The target is an anti-sigma factor antagonist from Leptospira.

Target sequence: MEITSEIKNHSKIIHLIGNLDVHNTHKIESAFMEQIKTGNSRVIVLDLSSVEFISSAGLRIIVAALRICREKDVEFRLAGIKPAVKKVFEIIDMNSMFSIFETLESAIK

Starting nanobody, numbered sequentially rather than by an antibody scheme: QWQLVESGGGLVQAGGSLRLSCTASGFEDDVAAIGWYRQTAGNEREWVAFIFIDGLTFYADSVEGRFTISRDNAKNTVYLQMNSLKPEDTAVYYCAAFDFDDDGRIIFKYWGQGTPVTVSS

Every structure and outcome here comes from computed predictions of the interface, with no affinity measured.

The first variant puts arginine in place of Phe52, a residue in the nanobody's CDR2 loop whose ring rests against the target's Arg60 and Val63. Predicted binding is sharply reduced, and the starting design remains the running best. The calculation finds no reliable placement for the variant. Losing the ring and bringing a positive charge near the target's Arg60 could both contribute.

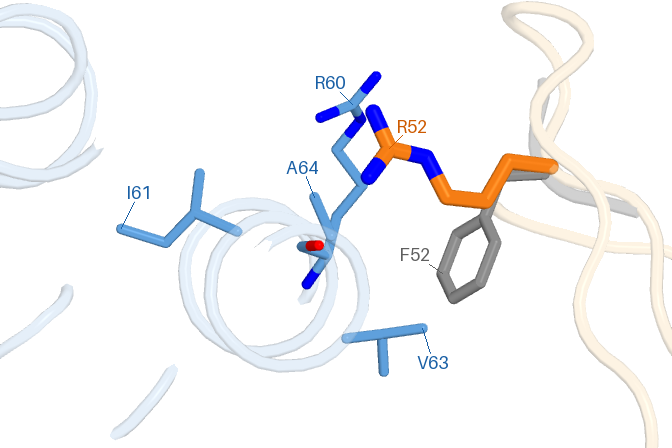
Arginine (orange) in place of Phe52 (gray), overlaid on the earlier pose, with target residues Arg60, Ile61, Val63 and Ala64 in blue. Here and below, any dashes link polar atoms that lie close in one sampled model; the text follows the consensus of the predictions, so the two can differ.

In CDR3, tyrosine goes in place of Phe100, which touches the target's Ser55, Ser56, Leu59 and Val88. Predicted binding is essentially unchanged, so phenylalanine stays. Tyrosine keeps only the contact with Ser56, which suggests that the original ring's other contacts add little.

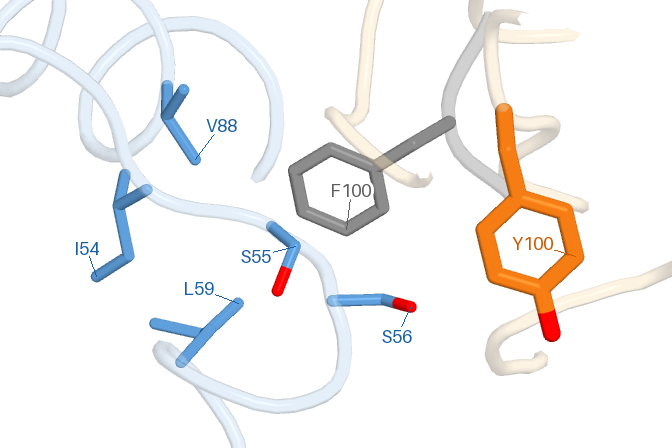
Tyrosine in place of Phe100, shown with the target's Ser55, Ser56, Leu59 and Val88.

Serine in place of Phe52 swaps the ring beside the target's Arg60 and Val63 for a small polar group. This variant underperforms in silico and is dropped. Its pose is too uncertain to read, but serine is probably too short to cover the surface that phenylalanine does.

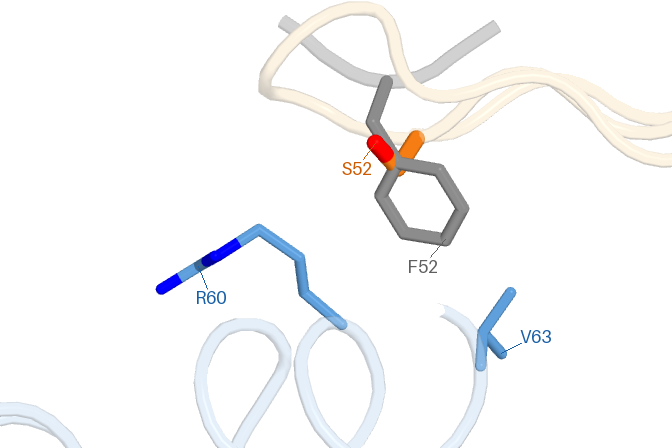
Serine in place of Phe52, near the target's Arg60 and Val63.

Isoleucine in place of Phe52 offers the same target pair, Arg60 and Val63, a branched hydrocarbon. The calculation strongly disfavors it. No dependable pose emerges, but hydrophobicity alone appears insufficient here, and the flat shape of the ring may matter.

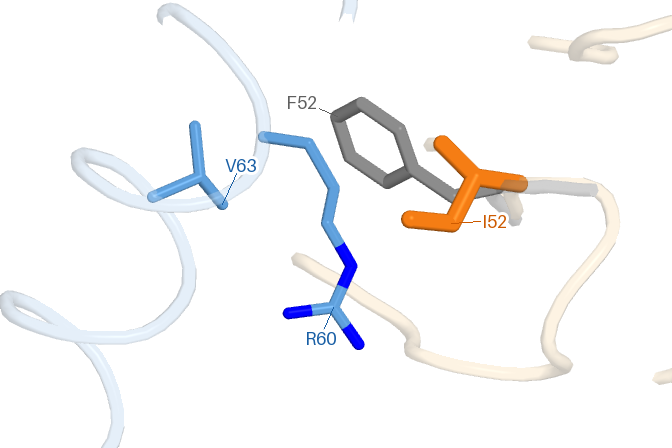
Isoleucine in place of Phe52, overlaid on the earlier pose with the target's Arg60 and Val63.

Next comes arginine in place of Phe100, the ring that meets the target's Ser55, Ser56, Leu59 and Val88. The variant is predicted to bind more tightly and becomes the running best. Arg100 itself only grazes Ser56, but contacts appear elsewhere in CDR3. The binder's Phe98 meets the target's Ile91, its Asp103 lies against the target's Phe53, and its Gly104 forms a backbone-to-backbone hydrogen bond with the target's Ser56. Arginine, being comfortable in water, may let the loop settle into a better arrangement.

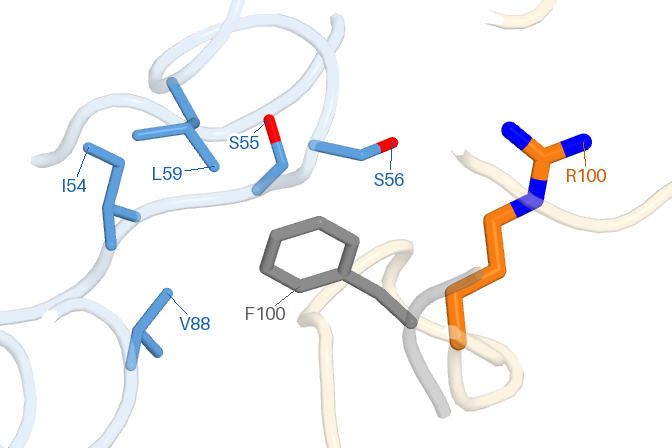
Arginine in place of Phe100, with the target's Ser55, Ser56, Leu59 and Val88.

With Arg100 carried forward, asparagine goes in place of Ala32, a CDR1 residue that just brushes the target's Ser56. Predicted binding is reduced, and alanine stays. Asparagine does sit against Ser56 and hydrogen bond to it, but that bond may not repay the cost of stripping water from a polar group.

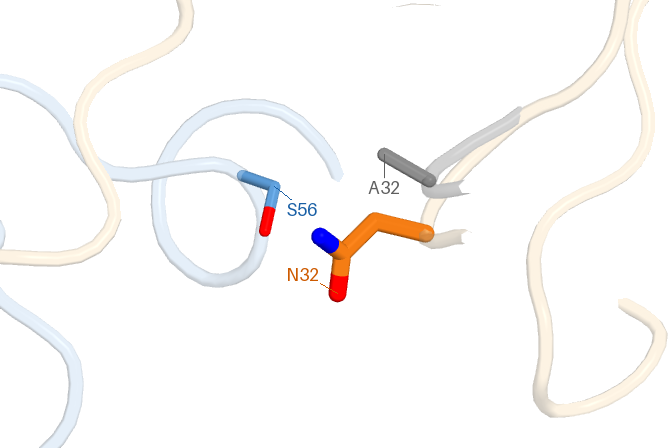
Asparagine in place of Ala32, beside the target's Ser56.

Arginine in place of Phe52 is now tried on the running best, where the ring contacts the target's Leu59 as well as Arg60 and Val63. The variant is predicted to bind far more weakly. It has no trustworthy pose, and the new CDR3 contacts apparently cannot make up for the missing ring.

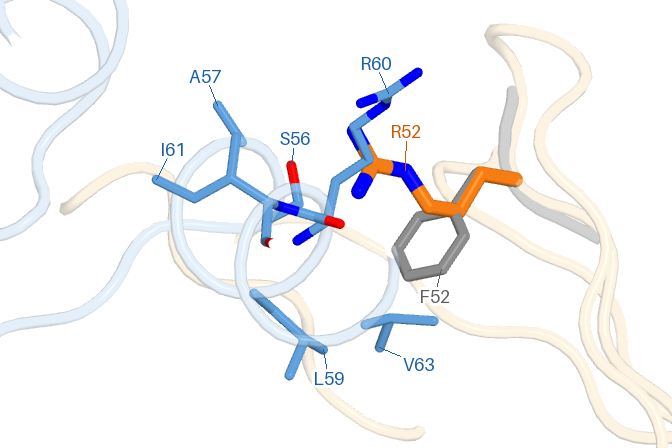
Arginine in place of Phe52, overlaid on the earlier pose, with target residues including Leu59, Arg60 and Val63.

Phenylalanine in place of Tyr59 removes a hydroxyl from a CDR2 residue whose backbone hydrogen bonds to the target's Arg70. The calculation has no clear preference, so tyrosine is retained. Phe59 makes only a glancing contact with Arg70, suggesting that neither the hydroxyl nor that backbone bond is decisive.

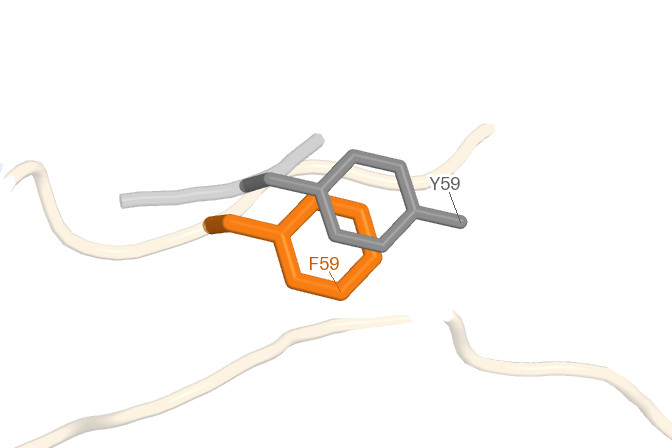
Phenylalanine in place of Tyr59, with no target residue close enough to draw.

Back in CDR3, histidine goes in place of Ile106, which leans on the target's Ser56. Predicted binding falls steeply. His106 holds no consistent contact with the target, and the contacts recently gained by the binder's Phe98, Asp103 and Gly104 all disappear. Isoleucine may support the loop's shape in a way that a polar ring cannot.

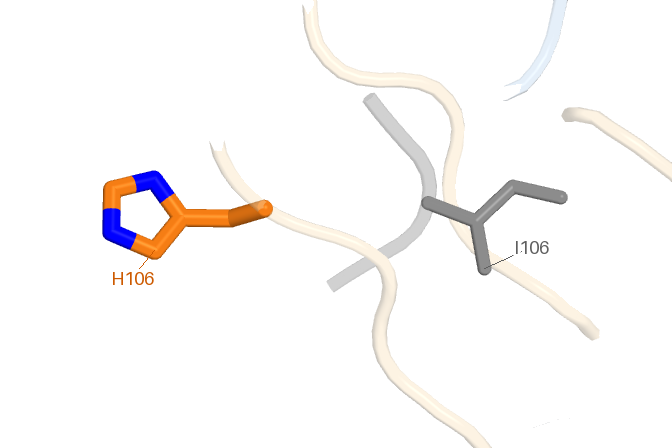
Histidine in place of Ile106, with the old binder overlaid on the new pose and no target residue near enough to draw.

Leucine in place of Ile106 presents the target's Ser56 with an isomer of the side chain it was touching. This variant is disfavored by the calculation, so isoleucine stays. Leucine keeps the Ser56 contact, and the binder's Tyr37 and Phe50 even gain contact with the target's Ile92. The contacts do not explain the decline, though isoleucine's particular branching may suit the loop.

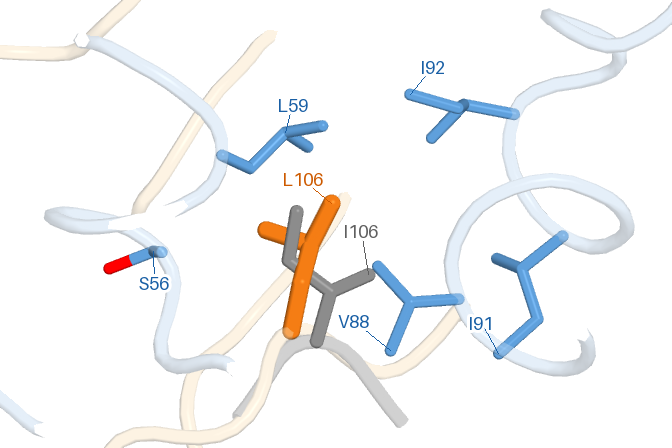
Leucine in place of Ile106, with the target's Ser56, Leu59, Val88, Ile91 and Ile92.

Lysine in place of Phe52 puts a flexible, charged chain where the ring meets the target's Leu59, Arg60 and Val63. It underperforms badly in silico. The pose is unresolved, but like arginine, lysine would bring a positive charge to a partly hydrophobic patch that already carries one.

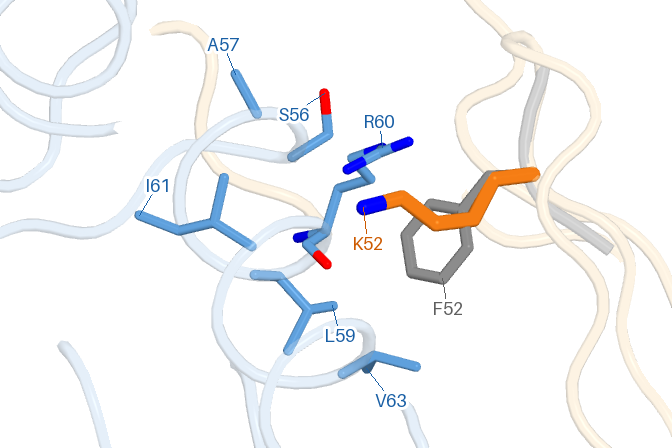
Lysine in place of Phe52, overlaid on the earlier pose, with target residues including Leu59, Arg60 and Val63.

Proline goes in place of Thr57, a CDR2 residue that hydrogen bonds through its backbone to the target's Arg67. Predicted binding holds steady, and the substitution is not adopted. Proline preserves the bond and nestles against Arg67, while the binder's Phe58 gains contact with the target's Met94. An interaction made by the backbone can plausibly tolerate a different side chain.

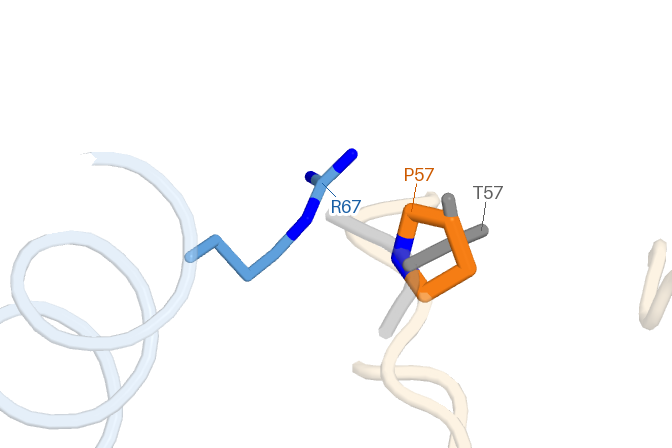
Proline in place of Thr57, next to the target's Arg67.

Valine in place of Phe52 trades the ring lying over the target's Leu59, Arg60 and Val63 for a compact hydrophobic group. Predicted binding is greatly reduced. There is no reliable pose to inspect, but valine, like isoleucine, probably lacks the reach and flat face of phenylalanine.

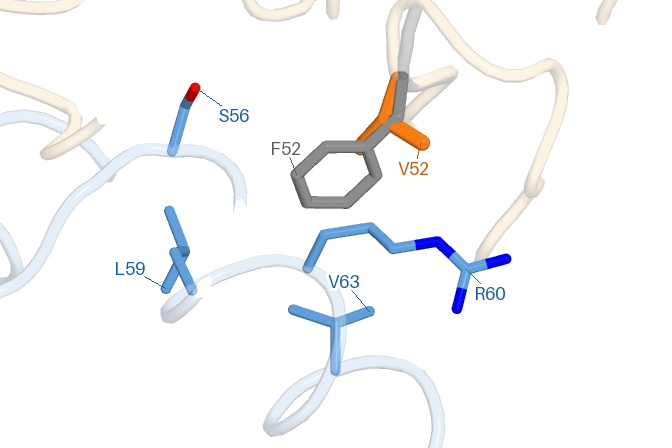
Valine in place of Phe52, overlaid on the earlier pose with the target's Ser56, Leu59, Arg60 and Val63.

Glutamine in place of Phe58 replaces another CDR2 ring, this one touching the target's Val63, Leu66, Arg67 and Arg70. The variant performs about as well in silico as the running best, which keeps its phenylalanine. Glutamine retains the Val63 contact and hydrogen bonds to Arg70, so a polar interaction may offset the lost packing.

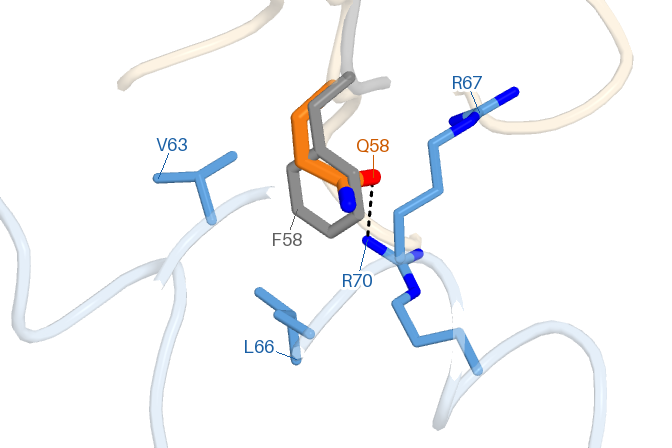
Glutamine in place of Phe58, with the target's Val63, Leu66, Arg67 and Arg70.

Tyrosine in place of Phe108 adds a hydroxyl to a CDR3 ring that only skims the target's Ile91. Predicted binding is about the same, and phenylalanine stays. Tyr108 has no persistent contact with the target, consistent with a position at the margin of the interface.

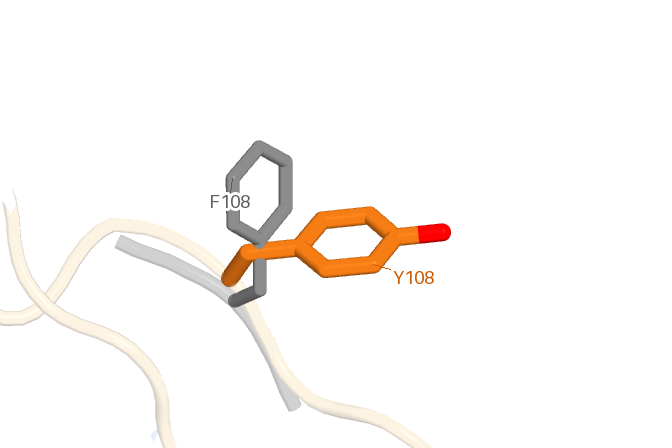
Tyrosine in place of Phe108, with no target residue within drawing range.

Serine goes in place of Ala32, whose contact with the target's Ser56 is faint. The variant is predicted to bind more weakly and is set aside. Serine touches Ser56 just as lightly, so the contacts offer no explanation. Together with the asparagine result, this hints that the position prefers a small nonpolar side chain.

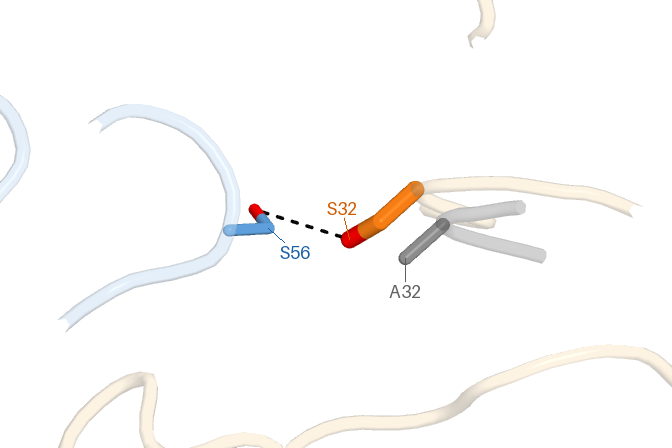
Serine in place of Ala32, beside the target's Ser56.

Valine in place of Ile107 trims a carbon from a CDR3 residue in light contact with the target's Ile91. The variant is favored by the calculation and becomes the running best. Valine still only brushes Ile91, but the binder's Phe50 now rests against the target's Ile92. The benefit may be indirect, with the smaller side chain letting nearby surfaces fit more closely.

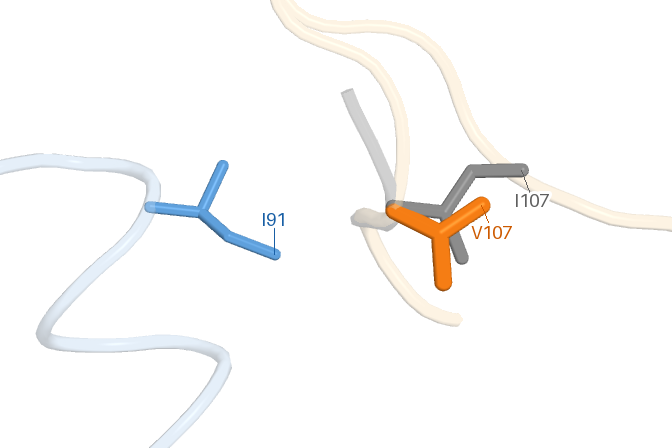
Valine in place of Ile107, near the target's Ile91.

With Val107 carried forward too, isoleucine goes in place of Arg100, which grazes the target's Ser56. Predicted binding is reduced, so arginine stays. Isoleucine makes the same marginal contact, leaving the cause unclear. An exposed position might simply suit a charged, flexible chain better than a hydrophobic or aromatic one.

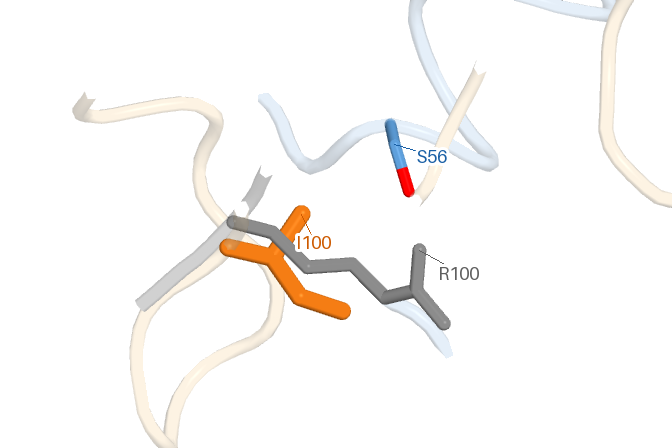
Isoleucine in place of Arg100, with the target's Ser56.

Proline goes in place of Arg105, a CDR3 residue lying against the target's Phe53 and Val88. The calculation disfavors this variant by a wide margin. Proline keeps only the Phe53 contact, and the binder's Asp103 and Gly104 lose their holds on the target's Phe53 and Ser56. The binder's Phe50 shifts from the target's Ile92 to Met97, while its Ile106 picks up the target's Leu59. Proline's constrained backbone probably reshapes the loop.

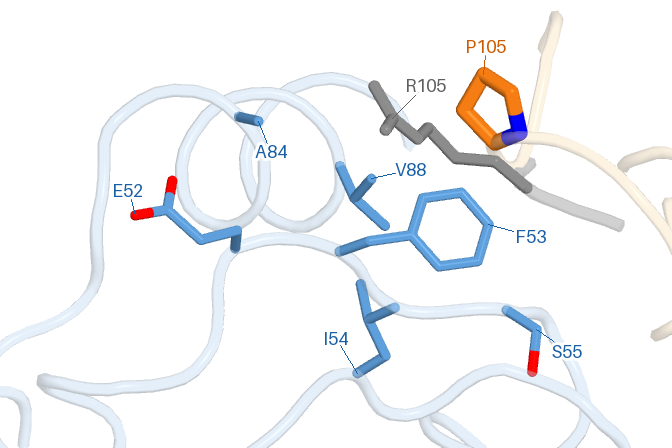
Proline in place of Arg105, with target residues including Phe53, Ser55 and Val88.

The best design overall carries arginine in place of Phe100 and valine in place of Ile107. It is predicted to bind much more tightly than the starting nanobody, although confidence in its modelled interface is moderate.

Final sequence: QWQLVESGGGLVQAGGSLRLSCTASGFEDDVAAIGWYRQTAGNEREWVAFIFIDGLTFYADSVEGRFTISRDNAKNTVYLQMNSLKPEDTAVYYCAAFDRDDDGRIVFKYWGQGTPVTVSS

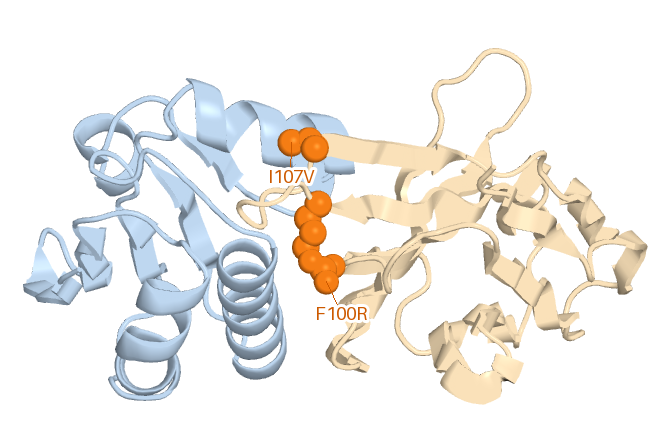
The final complex, with the target in pale blue, the binder in pale orange and the side chains of Arg100 and Val107 as orange spheres.

The predictions favor a binder that lays Phe52 over the target's Leu59, Arg60 and Val63, where small polar, branched and positively charged replacements all fare worse. In the modelled complex, the target's arginines also have polar partners. Arg60 forms a salt bridge with the binder's Asp54, Arg70 does so with its Asp61 and Glu64, and Arg67 bonds to its backbone at position 57. Those acidic residues are untested, while binder positions 57, 58, 59 and 108 each tolerate the one substitution tried.

The target's hydrophobic Ile91, Ile92, Met94 and Met97 are met by the binder's aromatic Trp47, Phe50 and Phe98, also untested. In CDR3, the calculation favors arginine at 100, isoleucine at 106 and valine at 107, apparently to support a loop that sets Asp103 and Arg105 against the target's Phe53 and bonds Gly104 to the target's Ser56. It disfavors proline at 105, histidine or leucine at 106, and polar replacements for Ala32 in CDR1. Above all, the predictions favor keeping the ring at 52 and preserving this CDR3 arrangement.